# Nanobody mutations at a helical site on a Gemmatimonadota carrier domain

The site on this carrier domain-containing protein from Gemmatimonadota posed a problem of mixed chemistry. Its largely helical surface sets nonpolar side chains among serines and charged residues, and a binder has to cover the former without stranding the latter away from water or a partner.

Target sequence: MAGTESRLRALINEHLDLGREPSLDGGFAESGVSSVDAVAFMRIVEREFDVSIPPEDCGKIATFGELVAHLDSKIG

Starting nanobody (VHH) sequence: QLQLVESGGGLVQAGGSLRLSCTASGSAHVMGWFRQGPGKEREFVAVIEVRSGSTYYVDSVKGRFTISRDNAKNTLYLQMNSLKSEDTAVYYCAAFTEKGFWFDYWGKGTRVTVSS

The two are predicted to dock like this:
Amino acid sequence: MAGTESRLRALINEHLDLGREPSLDGGFAESGVSSVDAVAFMRIVEREFDVSIPPEDCGKIATFGELVAHLDSKIG
Amino acid sequence: QLQLVESGGGLVQAGGSLRLSCTASGSAHVMGWFRQGPGKEREFVAVIEVRSGSTYYVDSVKGRFTISRDNAKNTLYLQMNSLKSEDTAVYYCAAFTEKGFWFDYWGKGTRVTVSS
């Protein structure tokens, strides 16, 4: 199974489709993603990884790199 | 400091309708509704971007719930139609400002109970 970072990058490519090239040190705003699209993307992430990300956890995640770390903690 | 106050919760029969309101004390970039059912984690319901009016809904409420906003009154609404027992929850208004990344401001919630 592909690693968490690789899987997340695939979702970014498929569902967020540009603006600026996303960097794991940046978040949705730095990548030019609208706030509604960011909310929608987090629902897609939950579905892909079969996890629940409560709103309080989402508020702790400022960058895509932190999202990778959070997802890794959920799967193992 | 943005403050959010919900109202409009109550008891309603399945198939019925209810409209929730949330008054904000200041400007927000994004506002939304979350809910927490008995024994469950708080889950996303709907969101609206204030300037553009763009919306997004969780699949389970599409076609039944409508999020909207009265910009002049700084008030967020959730029109809930065709209610089901599964919609029973405390509903929370939430928001973040342009400098925020994710929902930083939360109301105390308003309880919705759907009886059969």

All structures and outcomes reported here are computed predictions, and none has been tested by experiment. Residues are numbered sequentially along each chain, not by an antibody scheme. Each variant was built on and compared with the best design so far, called the reference.

In the starting model, binder Trp102 lay against target Val39, Met42, Cys58 and Gly59, and binder Phe101 against target Phe28, Ile61 and Ala62. Binder Phe34, Arg42 and Trp106 gathered around target Pro55, while binder Phe44 and Tyr56 met target Arg43.

## 1. A28P/E49D

The A28P/E49D variant's predicted grip on the target was about as tight as before, and the reference was retained. Binder position 28 made no lasting contact as either alanine or proline. Binder Glu49 had grazed target Ser35 and Val36, and the shorter aspartate grazed only Val36. Target Ser35 lost its hydrogen bond to binder His29 but gained packing from binder Val30, changes that may have offset each other.

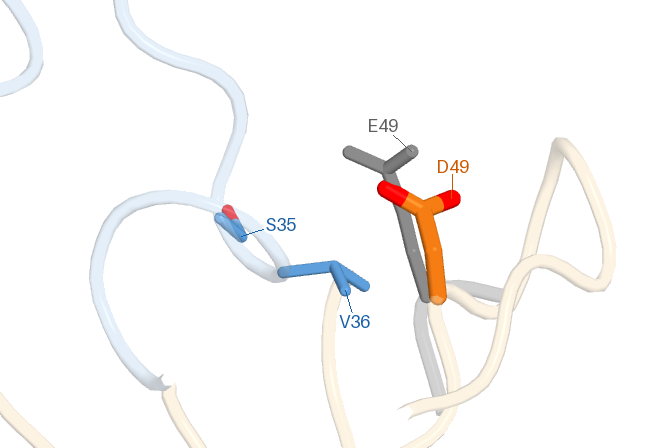
E49D is shown beside target Ser35 and Val36, with the old side chain gray, the new one orange and target residues blue. The close-ups each come from a single predicted structure, whose polar contacts are dashed; the discussion ignores those that don't recur across predictions.

## 2. E49I/F96L

The predicted interface of E49I/F96L was worse than that of the reference, and the variant was dropped. Binder Phe96 had rested on target Ser35, with binder Glu49 at the edge of the same patch. The mutations removed a charge and an aromatic ring together. The variant could not be placed reliably on the target, so no new contacts were available to show which change mattered.

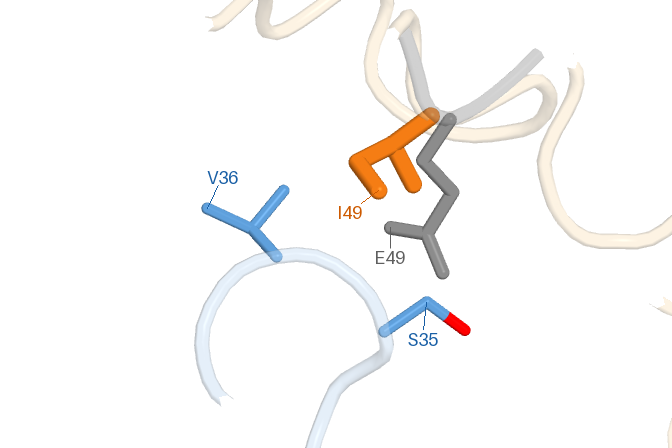
E49I is shown with target Ser35 and Val36.

## 3. W102D/F103M

All told, W102D/F103M was predicted to bind more weakly and was not kept. Binder Trp102 had covered a largely nonpolar patch, and binder Phe103 had shared target Val39 with it. No dependable binding arrangement emerged. The cost of burying a charged aspartate there is a plausible cause, although its effect was not separated from that of F103M.

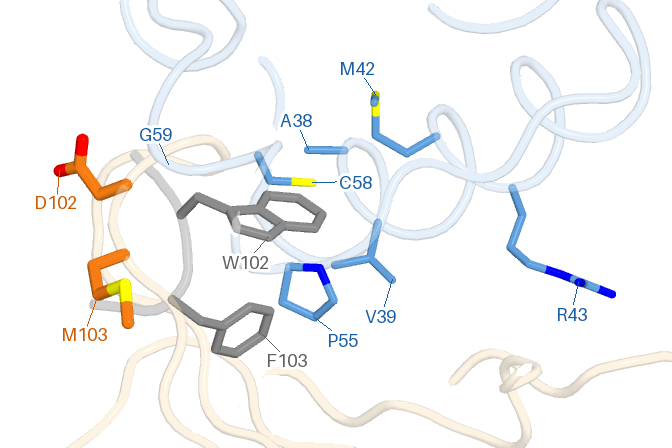
W102D/F103M is shown with target residues including Val39, Met42, Cys58 and Gly59.

## 4. E49A/F101V

Variant E49A/F101V showed a loss in computed affinity and was set aside. Binder Phe101 had reached target Phe28, Ile61 and Ala62, whereas binder Glu49 had made only glancing contacts. Valine may have been too short to replace the ring, but the variant's placement was uncertain and E49A could also have contributed.

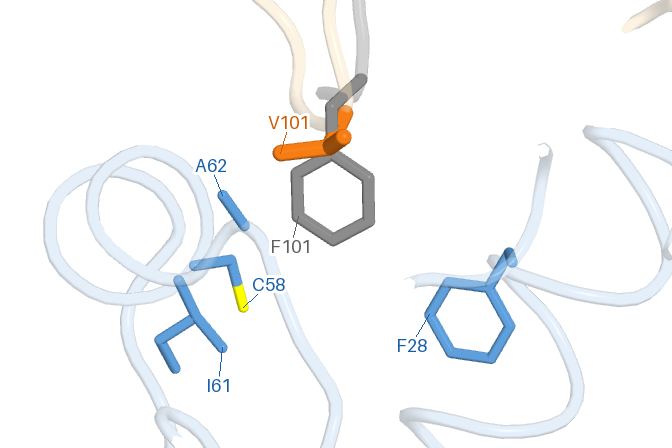
F101V is overlaid on the earlier design's pose, beside target Phe28, Cys58, Ile61 and Ala62.

## 5. I48W/E49Y/S54M

Had I48W/E49Y/S54M been adopted, the target would have been held more weakly, according to the prediction. All three original binder residues had brushed target Val36, and each replacement was larger. Their combined bulk may have crowded this edge or disturbed the nanobody itself, although there was no reliable model of the complex to confirm either.

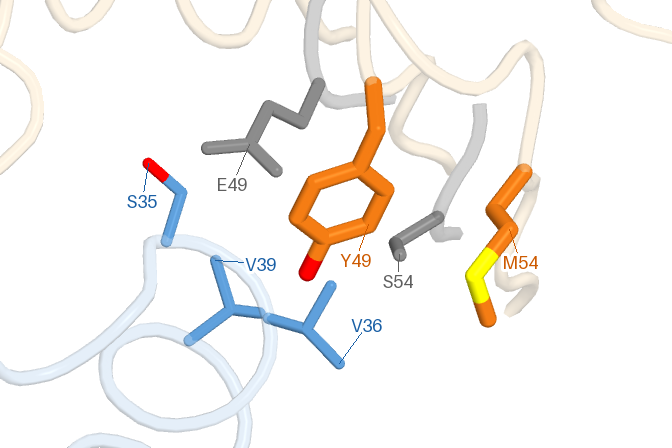
E49Y and S54M are shown with target Ser35, Val36 and Val39.

## 6. V47Y/T55L/W102M

Following V47Y/T55L/W102M, the nanobody was predicted to bind more weakly, and the reference stood. Binder Val47 had fitted against target Val36 and Val39, and binder Thr55 had skimmed Val36. Both residues were enlarged, while the broad ring of binder Trp102 gave way to a flexible chain. The variant found no well-defined position on the target, and the loss could not be assigned to one mutation.

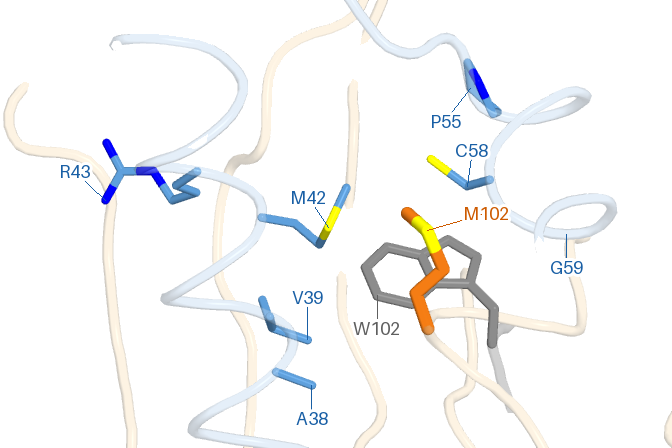
W102M is shown with target residues including Val39, Met42, Cys58 and Gly59.

## 7. E49D/K99G/G100S

The modelled grip of E49D/K99G/G100S was neither appreciably tighter nor looser than before, so the reference stayed. Binder positions 99 and 100 had no persistent target contact before or after, and binder Asp49 kept only a light touch on target Val36. The main packing was unaltered, consistent with the outcome.

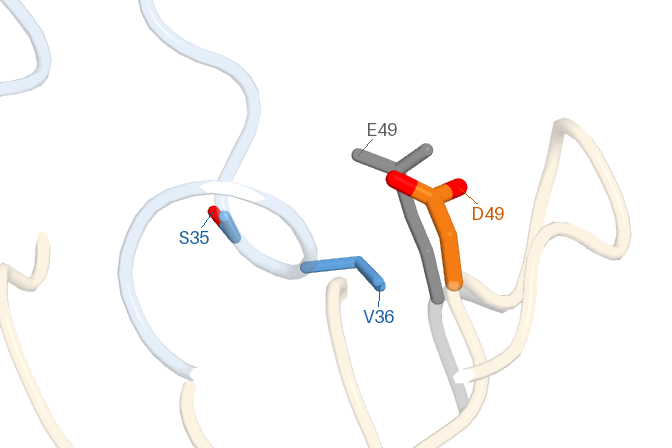
E49D is shown near target Ser35 and Val36.

## 8. W102Y

The predicted interface of W102Y was better than that of the reference, which it replaced. Binder Tyr102 kept the contacts with target Cys58 and Gly59 but gave up Val39 and Met42, and binder Phe103 also left Val39. In exchange, binder Phe101 gained target Ala38 and Met42, and the backbone of binder Gly100 formed a hydrogen bond to target Ser35. The smaller ring probably let the neighboring loop residues settle closer, so a side chain that touched less of the target improved the interface as a whole.

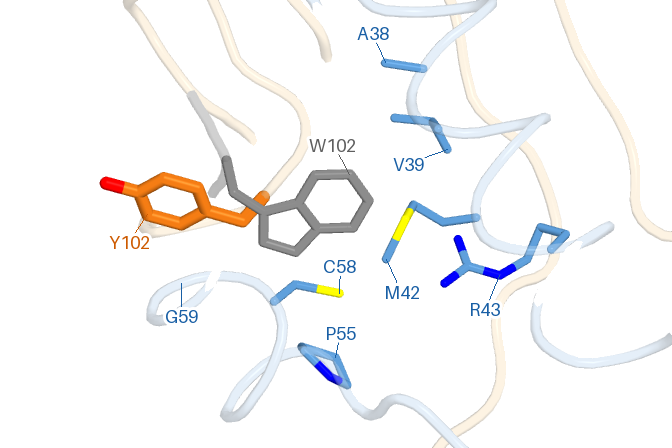
W102Y is shown with target residues including Ala38, Val39, Met42, Cys58 and Gly59.

## 9. V30T/Y56F/F96L

Overall, V30T/Y56F/F96L was predicted to bind more strongly and became the reference. Binder Thr30 sat against target Ser35, which valine had only grazed, while binder Leu96 touched that serine less than phenylalanine had and binder His29 lost its hydrogen bond to it. Binder Phe56 preserved the packing on target Ala40 and Arg43, suggesting that the tyrosine hydroxyl was dispensable. Elsewhere, binder Glu41 gained target Pro54, and binder Phe103 regained target Val39.

No single mutation could be credited. F96L had also been part of the weaker variant 2, so either its partner mutations or the surrounding design evidently mattered.

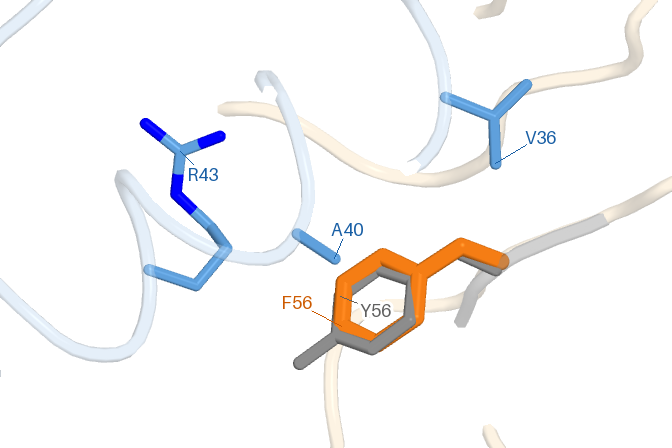
Y56F is shown with target Val36, Ala40 and Arg43.

## 10. S54H/F101I

Variant S54H/F101I showed a gain in computed affinity, and both mutations were carried forward. Binder His54 lay against target Val36, which the small serine had scarcely reached. Binder Ile101 retained target Phe28, Ala38, Met42 and Cys58, losing only Ile61. This nonpolar patch apparently did not require an aromatic ring. Better coverage of target Val36 may explain the gain, but neither mutation was tested alone.

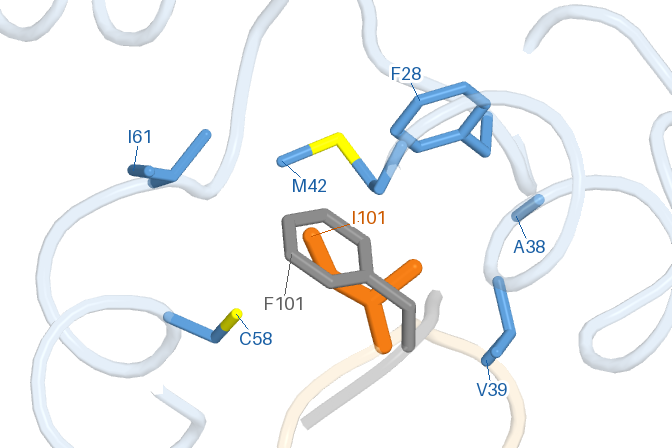
F101I is shown with target Phe28, Ala38, Val39, Met42, Cys58 and Ile61.

## 11. H29Q/T55L

With H29Q/T55L in place, the target was expected to be held far more weakly, and the variant was discarded. Binder position 29 lost a faint contact with target Ser35, and binder Leu55 skimmed target Val36 much as threonine had. These small contact changes did not explain so large a loss.

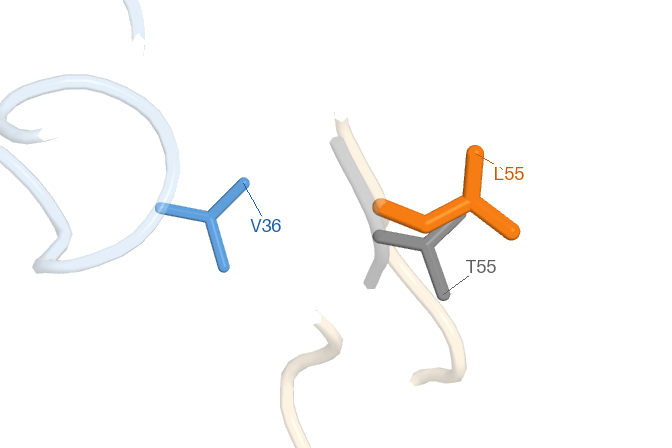
T55L is shown beside target Val36.

## 12. H29T

Following H29T, the nanobody was predicted to bind about as strongly as before, and histidine was retained. Binder Thr29 lacked the faint contact with target Ser35, while binder Lys99 came to rest on target Ala29. The histidine thus seemed to contribute little, which suggested that the loss in variant 11 arose from Leu55, from glutamine specifically, or from the two together.

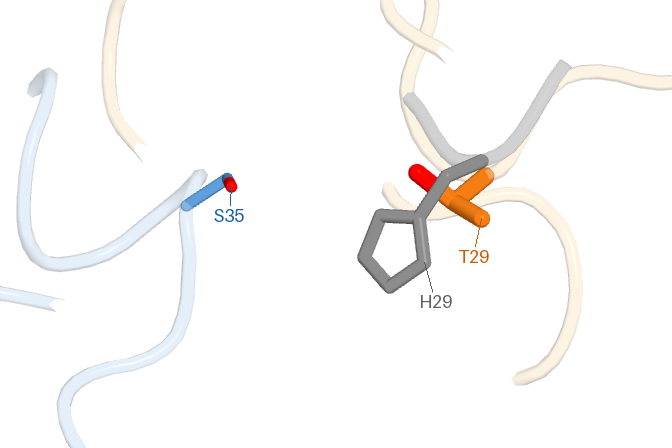
H29T is shown beside target Ser35.

## 13. E49D/K99G

The E49D/K99G variant's predicted grip was tighter than before, making it the new reference. Both binder residues shed marginal contacts: position 49 left target Ser34 but still brushed Val36, and position 99 left target Ala29 but still brushed Ser35. Binder Ile101, meanwhile, gained target Ile61, perhaps because glycine allowed the loop to adjust. The same mutations had brought no gain in variant 7, where they came with G100S and were made in the starting design.

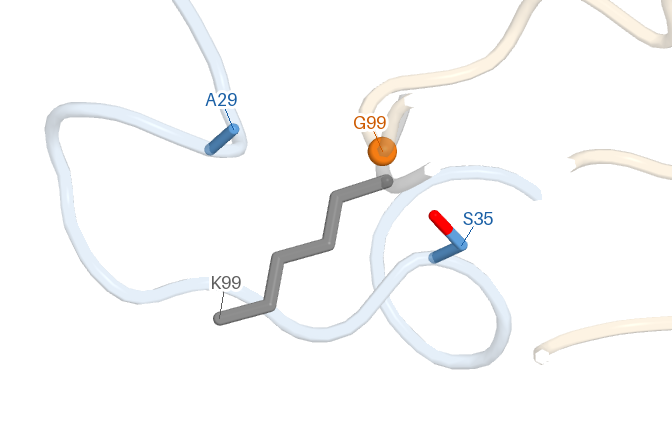
K99G is shown with target Ala29 and Ser35.

## 14. Y102F

The computed interface of Y102F was roughly equal to that of the reference, and tyrosine stayed. Binder Phe102 lay on target Cys58 and Gly59 just as Tyr102 had. The ring, more than its hydroxyl, therefore appeared to supply the useful interaction.

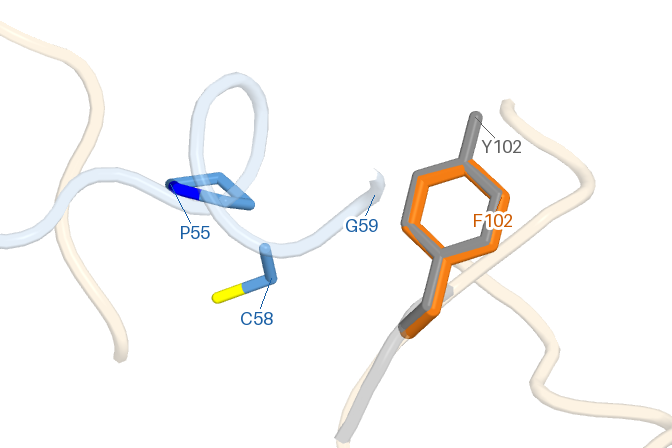
Y102F is shown with target Pro55, Cys58 and Gly59.

## 15. V47W/I48Y

All told, V47W/I48Y was predicted to bind far more weakly and was rejected. Binder Val47 had sat directly against target Val36, which binder Ile48 touched lightly. With two large aromatics in their place, no reliable complex was obtained. Crowding was a reasonable inference and agreed with variants 5 and 6, although neither position was ever enlarged alone.

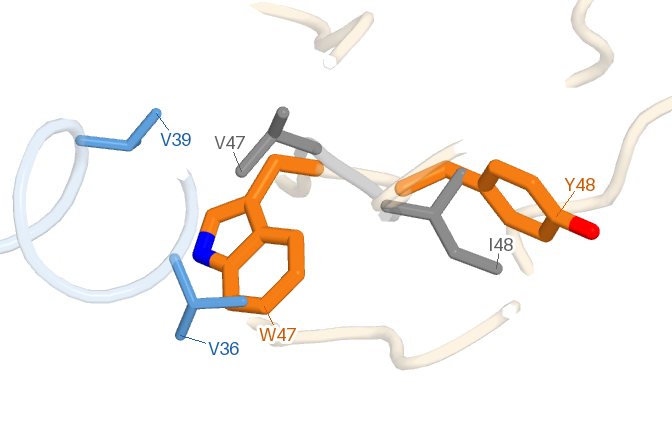
V47W/I48Y is shown with target Val36 and Val39.

## 16. L96Y

Variant L96Y showed a large loss in predicted affinity, and leucine was kept. In the reference, binder Leu96 had by now settled against target Ser35, whereas the tyrosine variant had no convincing placement. Phenylalanine had been accommodated here in earlier designs, so a ring alone was an incomplete explanation. The added hydroxyl may have lacked room or a partner, or the remodelled loop may no longer have accepted an aromatic residue.

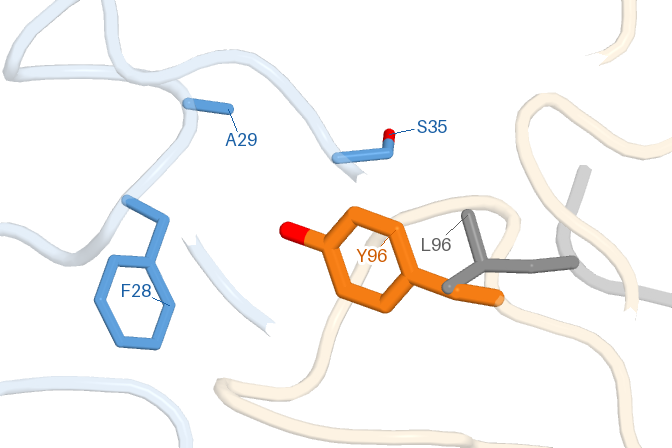
L96Y is shown with target Phe28, Ala29 and Ser35.

## 17. I101L/Y102H

Had I101L/Y102H been adopted, the predicted hold on the target would have been weaker. Binder Leu101 traded target Ile61 for Val39, while binder His102 lost target Cys58 and only grazed Gly59. Binder Arg42 and Trp106 left target Pro55, and binder Phe103 left target Val39. New contacts from binder Phe44 and Phe56 to those two residues, respectively, apparently did not compensate. The smaller, more polar histidine may have covered its patch poorly, but the altered branching at position 101 could also have shifted the interface.

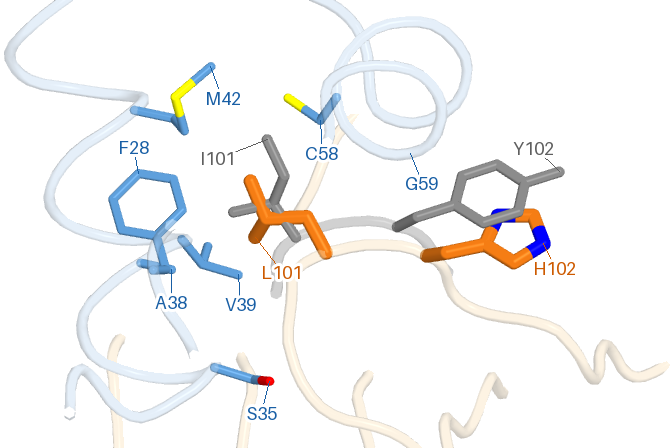
I101L/Y102H is shown with target residues including Phe28, Val39, Met42, Cys58 and Gly59.

## The resulting design and the target's preferences

The best design was variant 13, which carried V30T/E49D/S54H/Y56F/F96L/K99G/F101I/W102Y. Its predicted binding was far better than that of the starting nanobody, and its interface was modelled with moderate confidence.

Final sequence: QLQLVESGGGLVQAGGSLRLSCTASGSAHTMGWFRQGPGKEREFVAVIDVRSGHTFYVDSVKGRFTISRDNAKNTLYLQMNSLKSEDTAVYYCAALTEGGIYFDYWGKGTRVTVSS

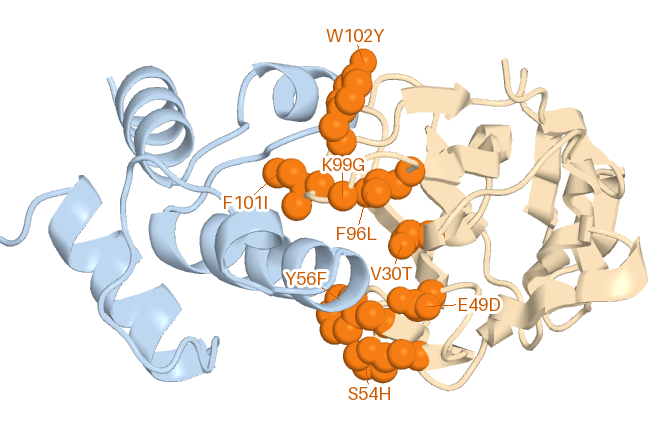
The whole final complex is shown with the target pale blue, the binder pale orange and the side chains that differ from the start as orange spheres.

The predictions favored fit over bulk in the binder's main contact loop. Position 101 suited a substantial nonpolar residue, with isoleucine spanning target Phe28, Ala38, Met42, Cys58 and Ile61. Position 102 suited tyrosine or phenylalanine over target Cys58 and Gly59, and binder Phe103 covered target Val39. Around target Ser35, the favored arrangement combined binder Thr30 and Leu96 with a backbone hydrogen bond from binder Gly100.

Further out, binder Val47 and His54 covered target Val36, and the rings of binder Phe44 and Phe56 together covered target Val39, Ala40 and Arg43. Binder Phe34, Arg42 and Trp106 enclosed target Pro55, flanked by a hydrogen bond from binder Glu41 to target Ser52 and a salt bridge from binder Arg42 to target Glu56. The binder residues around that proline were never mutated, so their importance was inferred from contacts alone.

The predictions argued most directly against tyrosine at binder position 96 and, less sharply, tryptophan at 102. From combined mutations only, they also disfavored large aromatics at 47 to 49, leucine at 55, valine or leucine at 101, and aspartate, methionine or histidine at 102.